# Shaping a nanobody against CheW

The target is the chemotaxis protein CheW from Brockia lithotrophica. The binding site spans several strands and the helices and loops beside them, mixing hydrophobic side chains with charged ones.

Target sequence: MELLRTEGKEGRERESKFVFFRLGSEMYGVDVRYVRSIERLGAVTRVPHSPPYVRGVMNLRGSVIPLVDLRLRLGLPAGETSERTRVLIVNLGDKEIGYIVDEANDVRDLTEASVEPTPEVAKTERARYLAGVARIGEELVLLLDLTRILNEEETQELEEMR

Starting nanobody, 116 residues: EVQLVESGGGLVQAGGSLRLFCAASGFTFDGYASAWLRQAPGKRREWVALISGIDIALYADSVKDRFTISRDNAKNTVSLQMNSLKPEDTAIYFCARGEDNGRRLWGQGTQVTVSS

A model of the two together, with the target as the first chain:
Amino acid sequence: MELLRTEGKEGRERESKFVFFRLGSEMYGVDVRYVRSIERLGAVTRVPHSPPYVRGVMNLRGSVIPLVDLRLRLGLPAGETSERTRVLIVNLGDKEIGYIVDEANDVRDLTEASVEPTPEVAKTERARYLAGVARIGEELVLLLDLTRILNEEETQELEEMR
Amino acid sequence: EVQLVESGGGLVQAGGSLRLFCAASGFTFDGYASAWLRQAPGKRREWVALISGIDIALYADSVKDRFTISRDNAKNTVSLQMNSLKPEDTAIYFCARGEDNGRRLWGQGTQVTVSS
């Protein structure tokens, strides 16, 4: 199991900043370095025969962005779109992907947060993309590794939808 | 309306076990964080165990390795298995489930009494 703050690679923990967002009743975080922007969900064009977790594509200032329903990708129950719905525009290499989330919040530095060791990170189907856990006050933040959410074949499939 | 109902409390000898259940009507536990808290006489309510919507379980140090929180999505219940009970575990136990925007739903509680 690998945590986002594995320190051996660069001498000291360097990433400290996460984009926080919500899925259901829980807060999540992803490394800010992968997030290009946070956008409102625009008009969605369905793509026939796409996987269940693909909502379709969205036009963002002339660019066609494939949209992944992050709840469905994680195996969580589907949620309703609302005025708070956001799309995290993520760069993975030369590819752009939009992750639909229930709400997106500010960037915070987790090196200041009370990060608890994760004594048992379950290797369940839903936790397979988990990179670590942080507790800030009474709130639990689940840190996801964006590089694990989609494999190369899945990412290529999304690129073909552009 | 939407409610949480705890059950399974009672009187038990030290060293014994109990299993608490939390049942919900009107909504699902699946994909939402749930927790057990307890309040002993004259003390403030304290966190005991939590299971996240993605099945990560966390425990207070005082109950670690003795208590196990579980969610059964088919029965729409959350449970707390309590082993090796001590008199210090005597309390009213409350089930809670997180909702959007930081709200929490609470049950009425179930009494657990551990005698020496």
């Amino acid at each position: 199991m690998e945590l986002l703050r594995t320190e051996g690679k660069e001498g000291r923990e360097r990433e400290s900043k996460f984009v926080f967002f919500r899925l259901g009743s829980e807060m999540y975080g992803v490394d800010v370095r992968y997030v290009r922007s946070i956008e409102r969900l625009g008009a969605v064009t369905r793509v026939p025969h796409s996987p269940p977790y693909v909502r379709g594509v969205m036009n963002l200032r002339g660019s066609v962005i494939p949209l992944v329903d992050l709840r469905l990708r994680l195996g969580l129950p589907a949620g309703e779109t609302s005025e708070r719905t956001r799309v995290l525009i993520v760069n993975l290499g030369d590819k752009e992907i939009g992750y639909i989330v229930d709400e997106a919040n500010d960037v915070r530095d987790l090196t200041e947060a009370s990060v608890e060791p994760t004594p048992e990170v379950a290797k369940t189907e839903r936790a397979r993309y988990l990179a670590g856990v942080a507790r800030i006050g009474e709130e639990l933040v689940l840190l996801l590794d964006l590089t694990r959410i989609l494999n190369e074949e899945e990412t290529q499939e999304l690129e073909e939808m552009r | 309306e939407v409610q949480l109902v705890e059950s399974g409390g009672g009187l038990v000898q030290a060293g014994g076990s109990l299993r608490l259940f939390c049942a919900a009507s009107g909504f699902t536990f699946d994909g939402y964080a749930s927790a057990w808290l307890r309040q002993a006489p004259g003390k403030r309510r304290e966190w005991v165990a939590l299971i996240s919507g993605i099945d990560i379980a966390l425990y207070a140090d005082s109950v670690k390795d003795r208590f196990t929180i579980s969610r059964d999505n088919a029965k729409n219940t959350v449970s707390l298995q309590m082993n090796s009970l001590k008199p210090e575990d005597t309390a009213i136990y409350f089930c809670a489930r997180g909702e959007d925007n930081g709200r929490r739903l609470w049950g009425q509680g179930t009494q657990v009494t551990v005698s020496s």

Every structure and binding outcome here comes from computation rather than experiment. Numbering runs sequentially along each chain, not by an antibody scheme. Each design makes one substitution in the current lead, initially the starting nanobody.

## CDR2 and the strand surface

Does S52V, in CDR2, leave the nanobody binding better or worse than the current lead?

Prediction: Far worse. The serine lightly touches target E26 and L142, whereas the valine design has no reliable pose. A branched, nonpolar side chain may fit poorly here.

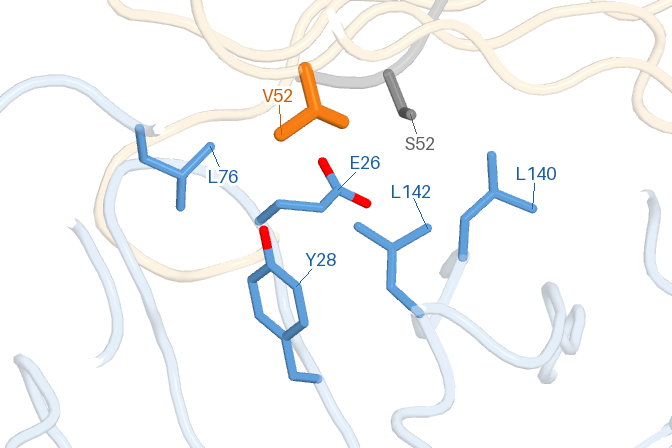
S52V near target E26, Y28 and L142, with the old side chain gray, the new one orange and target residues blue. Dashes in these pictures mark polar contacts in a single prediction; some don't hold up in repeat predictions, and the text doesn't count them.

Does the S52Y design bind less or more avidly than the current lead?

Prediction: Far less avidly. Replacing serine's glancing contacts with an aromatic ring gives no dependable pose. Tyrosine keeps a hydroxyl, so size is a plausible problem.

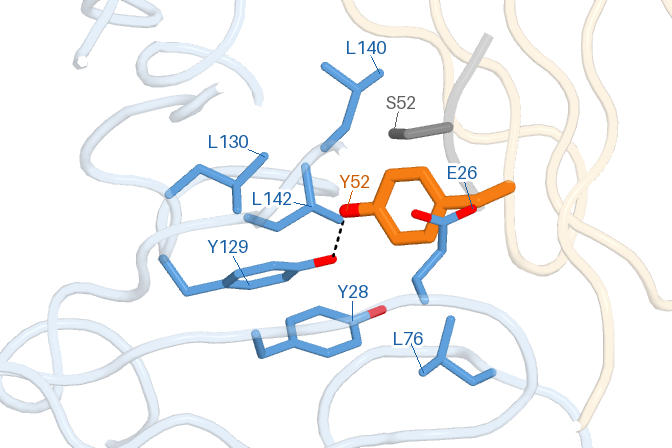
S52Y near target E26, Y28, Y129 and L142.

Does A57I, also in CDR2, make the nanobody a weaker binder?

Prediction: No, a stronger one. Alanine has no consistent contact, while isoleucine brushes target P119 and V121. Reaching this hydrophobic loop may help, although the contact is light and binder A33 loses its backbone hydrogen bond to target S25. A57I is carried forward.

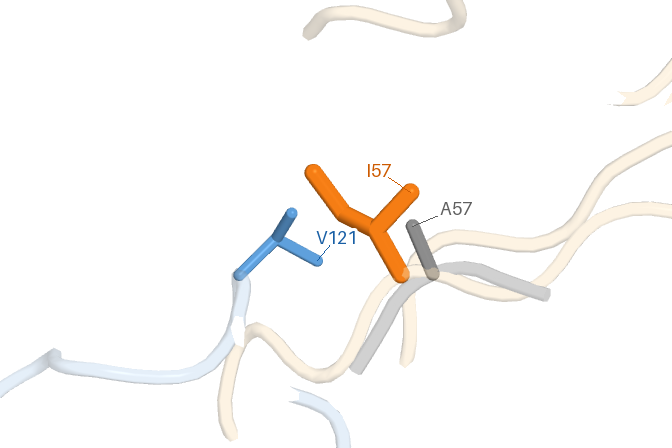
A57I beside target V121.

## CDR3 and CDR1 around target residues 22 to 26

What binding outcome is expected from E99L in CDR3?

Prediction: Likely improved over the current lead. Glutamate only grazes target G24 and S25, whereas the leucine backbone hydrogen-bonds to the backbone of S25. The new side chain may therefore act indirectly, by changing how CDR3 sits. The lead becomes A57I/E99L.

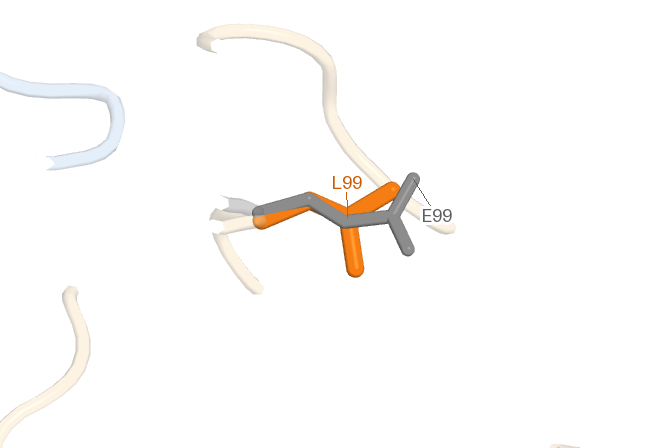
E99L, with no target residue close enough to draw.

Is binding better or worse with D100P, the next position along CDR3?

Prediction: Far worse. Aspartate makes a backbone hydrogen bond to target R22 and a salt bridge with target R71. Proline keeps only the former, and binder L99 loses its bond to target S25. Both the missing charge and the constrained backbone could contribute.

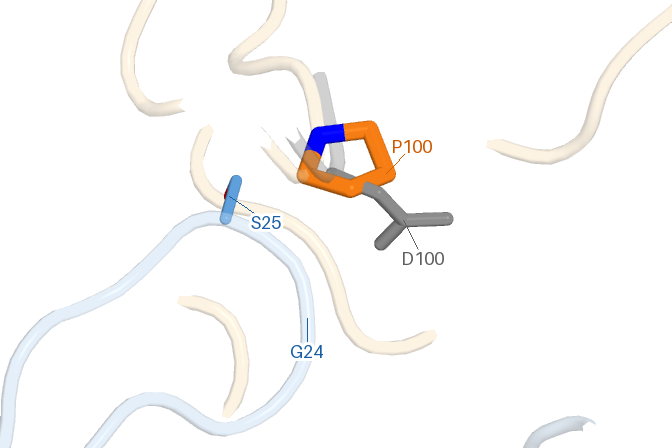
D100P near target G24 and S25, with the old binder laid onto the new pose.

Does A33K, in CDR1, make binding less or more avid?

Prediction: Less avid. Like alanine, lysine rests against target E26, and it adds a salt bridge with E139 and a hydrogen bond to the L140 backbone. But the nanobody shifts, separating binder D30 and I54 from target R126, and binder Y32 from target P77. These losses seem to outweigh the gains.

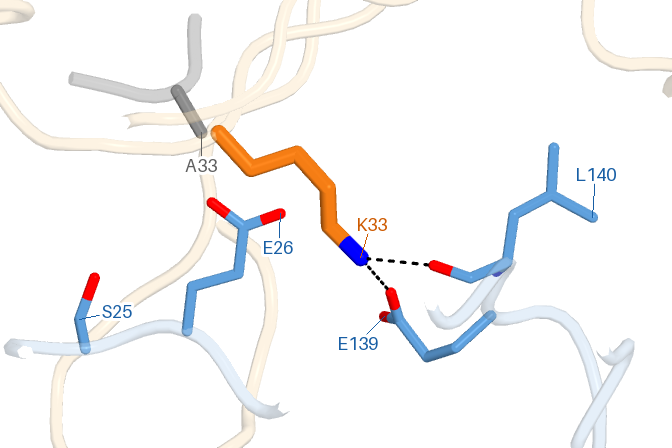
A33K among target S25, E26, E139 and L140.

Does D100Y, in CDR3, weaken binding?

Prediction: Yes, greatly. Tyrosine cannot reproduce aspartate's salt bridge with target R71, and no convincing pose emerges. Together with the proline result, this suggests that negative charge matters here.

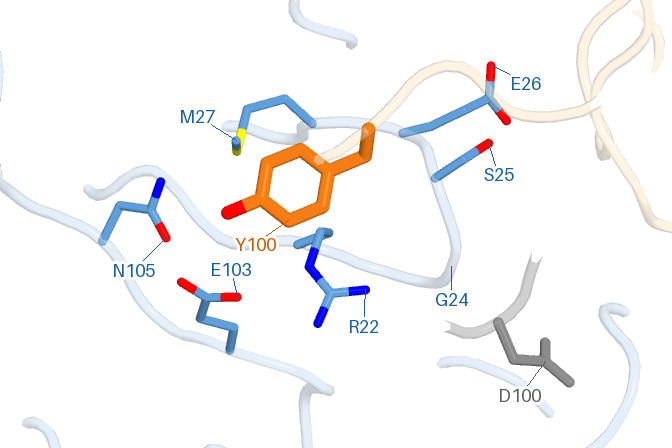
D100Y laid onto the earlier design's pose, near target R22, G24, S25 and E26.

How is G102Q, in CDR3, expected to compare with the current lead?

Prediction: Binding is likely much impaired. Glycine skims target R22, G24 and S25, while glutamine finds no lasting contact. The nanobody moves, losing the salt bridge from its D30 to target R126 and the packing of its I54 against target Y28.

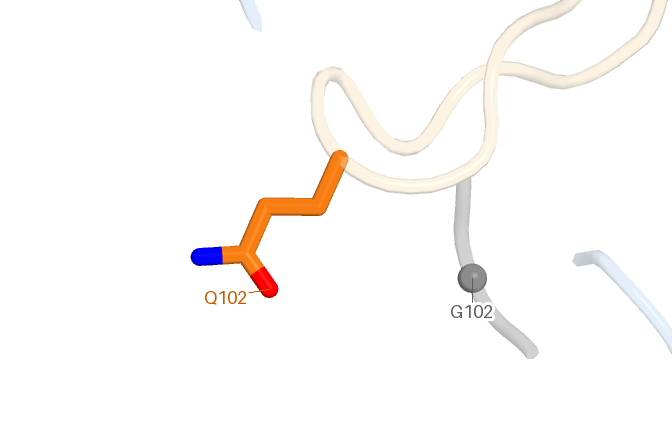
G102Q, with the old binder laid onto the new pose and no target residue close enough to draw.

Does G102N leave binding better or worse?

Prediction: Far worse. Where glycine lies lightly against the target loop, the shorter amide yields no trustworthy pose. Both results suggest that this position needs glycine's small size or backbone freedom.

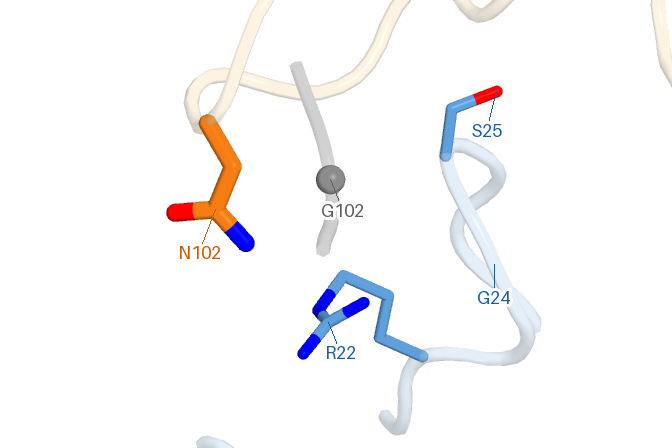
G102N laid onto the earlier design's pose, near target R22, G24 and S25.

## CDR2 and CDR1 around target L76 and R126

Does the CDR2 design S52R bind less or more avidly than the current lead?

Prediction: Far less avidly. Arginine reaches well beyond serine's light contacts, hydrogen-bonding to target Y28, Y129 and the L74 backbone and leaning on L76. However, the pose changes, and binder D30, G53 and I54 lose their interactions with target R126, E26 and Y28, respectively. Accommodating a larger residue apparently displaces its neighbors.

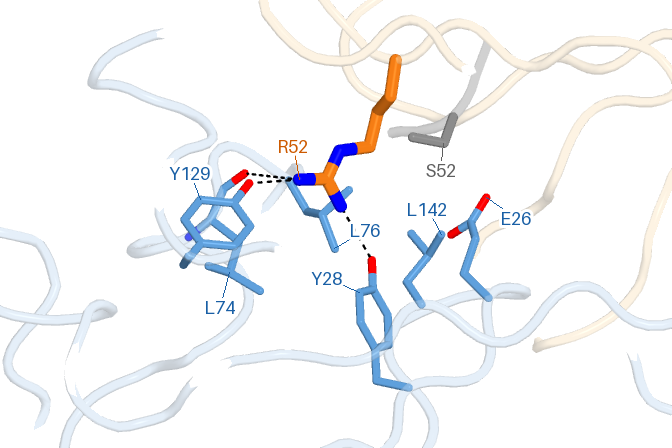
S52R among target Y28, L74, L76 and Y129.

Does D55Q, in CDR2, make this a weaker binder?

Prediction: Yes, weaker. Aspartate forms a salt bridge with target R126, whereas neutral glutamine merely grazes T124 and R126. The nanobody shifts, and its D30 and I54 also lose their hold on that arginine. The charge may help position this whole cluster.

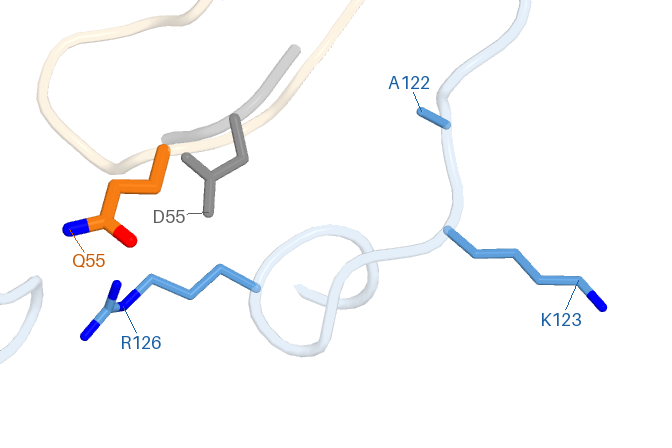
D55Q near target A122, K123 and R126.

What should we expect from G31A in CDR1?

Prediction: Likely much weaker binding. Glycine lightly touches target L76, P77 and R126. Alanine settles against P77, but the pose shifts: binder Y32 loses that proline, and binder D30 and I54 lose their R126 interactions. Even a methyl group may be too much here.

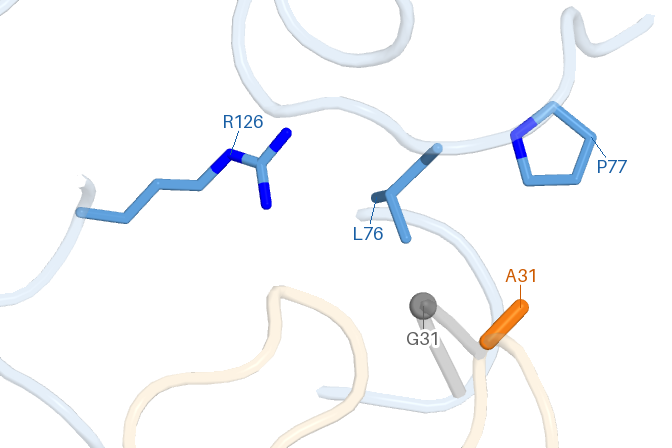
G31A beside target L76, P77 and R126.

## CDR3 and the target's S25 loop

Is binding better or worse with R104Y in CDR3?

Prediction: Better. Arginine has no stable target contact, while tyrosine lies against target S25 and hydrogen-bonds to it. Binder G102 also gains a backbone-to-backbone hydrogen bond with target G24. A ring with a polar tip seems to suit this small loop. The lead becomes A57I/E99L/R104Y.

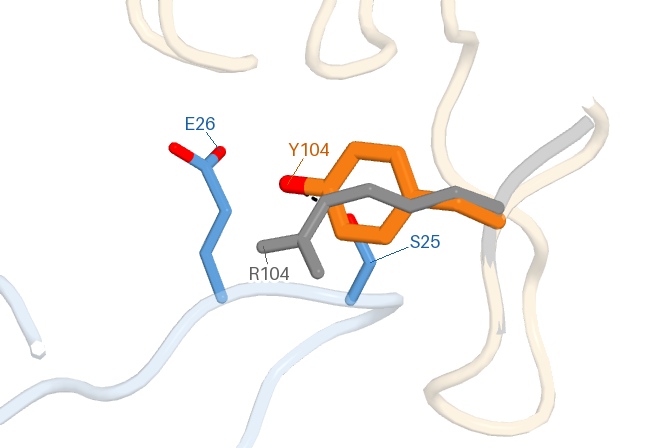
R104Y beside target S25 and E26.

## CDR2 and CDR1 near target L142 and P77

On this lead, does the CDR2 substitution S52Y make binding less or more avid?

Prediction: Far less avid. Serine still brushes target E26 and L142, and tyrosine again gives no reliable pose. The substitutions elsewhere do not appear to make room for it.

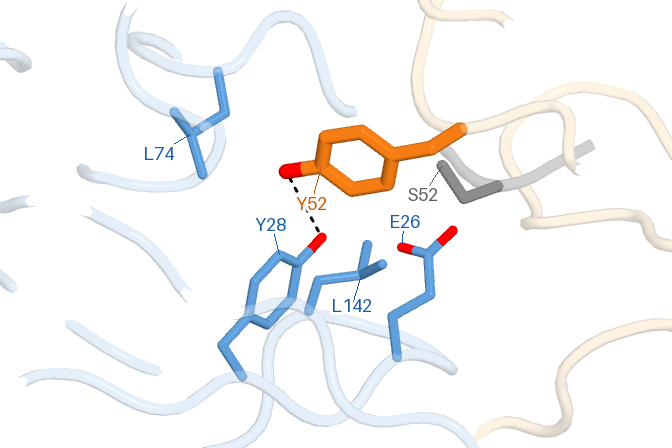
S52Y near target E26, Y28, L74 and L142.

Does Y32P, in CDR1, weaken binding?

Prediction: Yes, greatly. Tyrosine rests on target P77, while proline makes no consistent contact. Binder D30, I54 and L58 also lose interactions with target R126, Y28 and L140, respectively, although L58 picks up target P119. Proline may distort CDR1 as well as removing the aromatic packing.

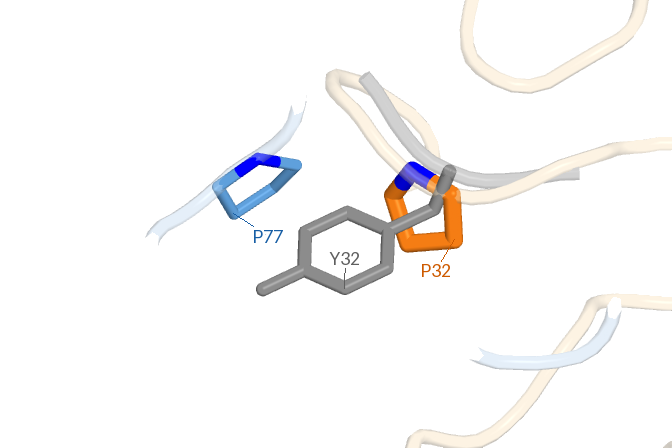
Y32P beside target P77.

## The whole interface

The best design overall is A57I/E99L/R104Y, predicted to bind far better than the starting nanobody, with a confidently modelled interface.

Final sequence: EVQLVESGGGLVQAGGSLRLFCAASGFTFDGYASAWLRQAPGKRREWVALISGIDIILYADSVKDRFTISRDNAKNTVSLQMNSLKPEDTAIYFCARGLDNGRYLWGQGTQVTVSS

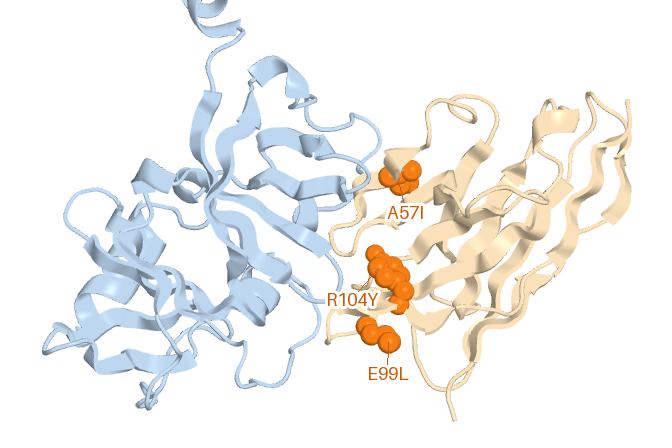
The final complex, with the target pale blue, the binder pale orange and the substituted side chains as orange spheres.

The predictions favor a hydrophobic CDR2 patch supported by acidic residues. Binder I54 nestles among target Y28, L74, L76, R126, A127 and L142, binder I56 meets target A122, A127 and L130, and binder L58 covers target L140. Binder D30 and D55 pair with target R126, and binder D100 with target R71.

Around these, the predictions favor isoleucine at binder position 57, leucine at 99, and tyrosines at 32 and 104, facing target P77 and S25. They also favor keeping binder G31, A33, S52 and G102 small. They argue against neutralizing D55 or D100, placing proline at 32 or 100, and adding local contacts that cost the nanobody its hold on target R126.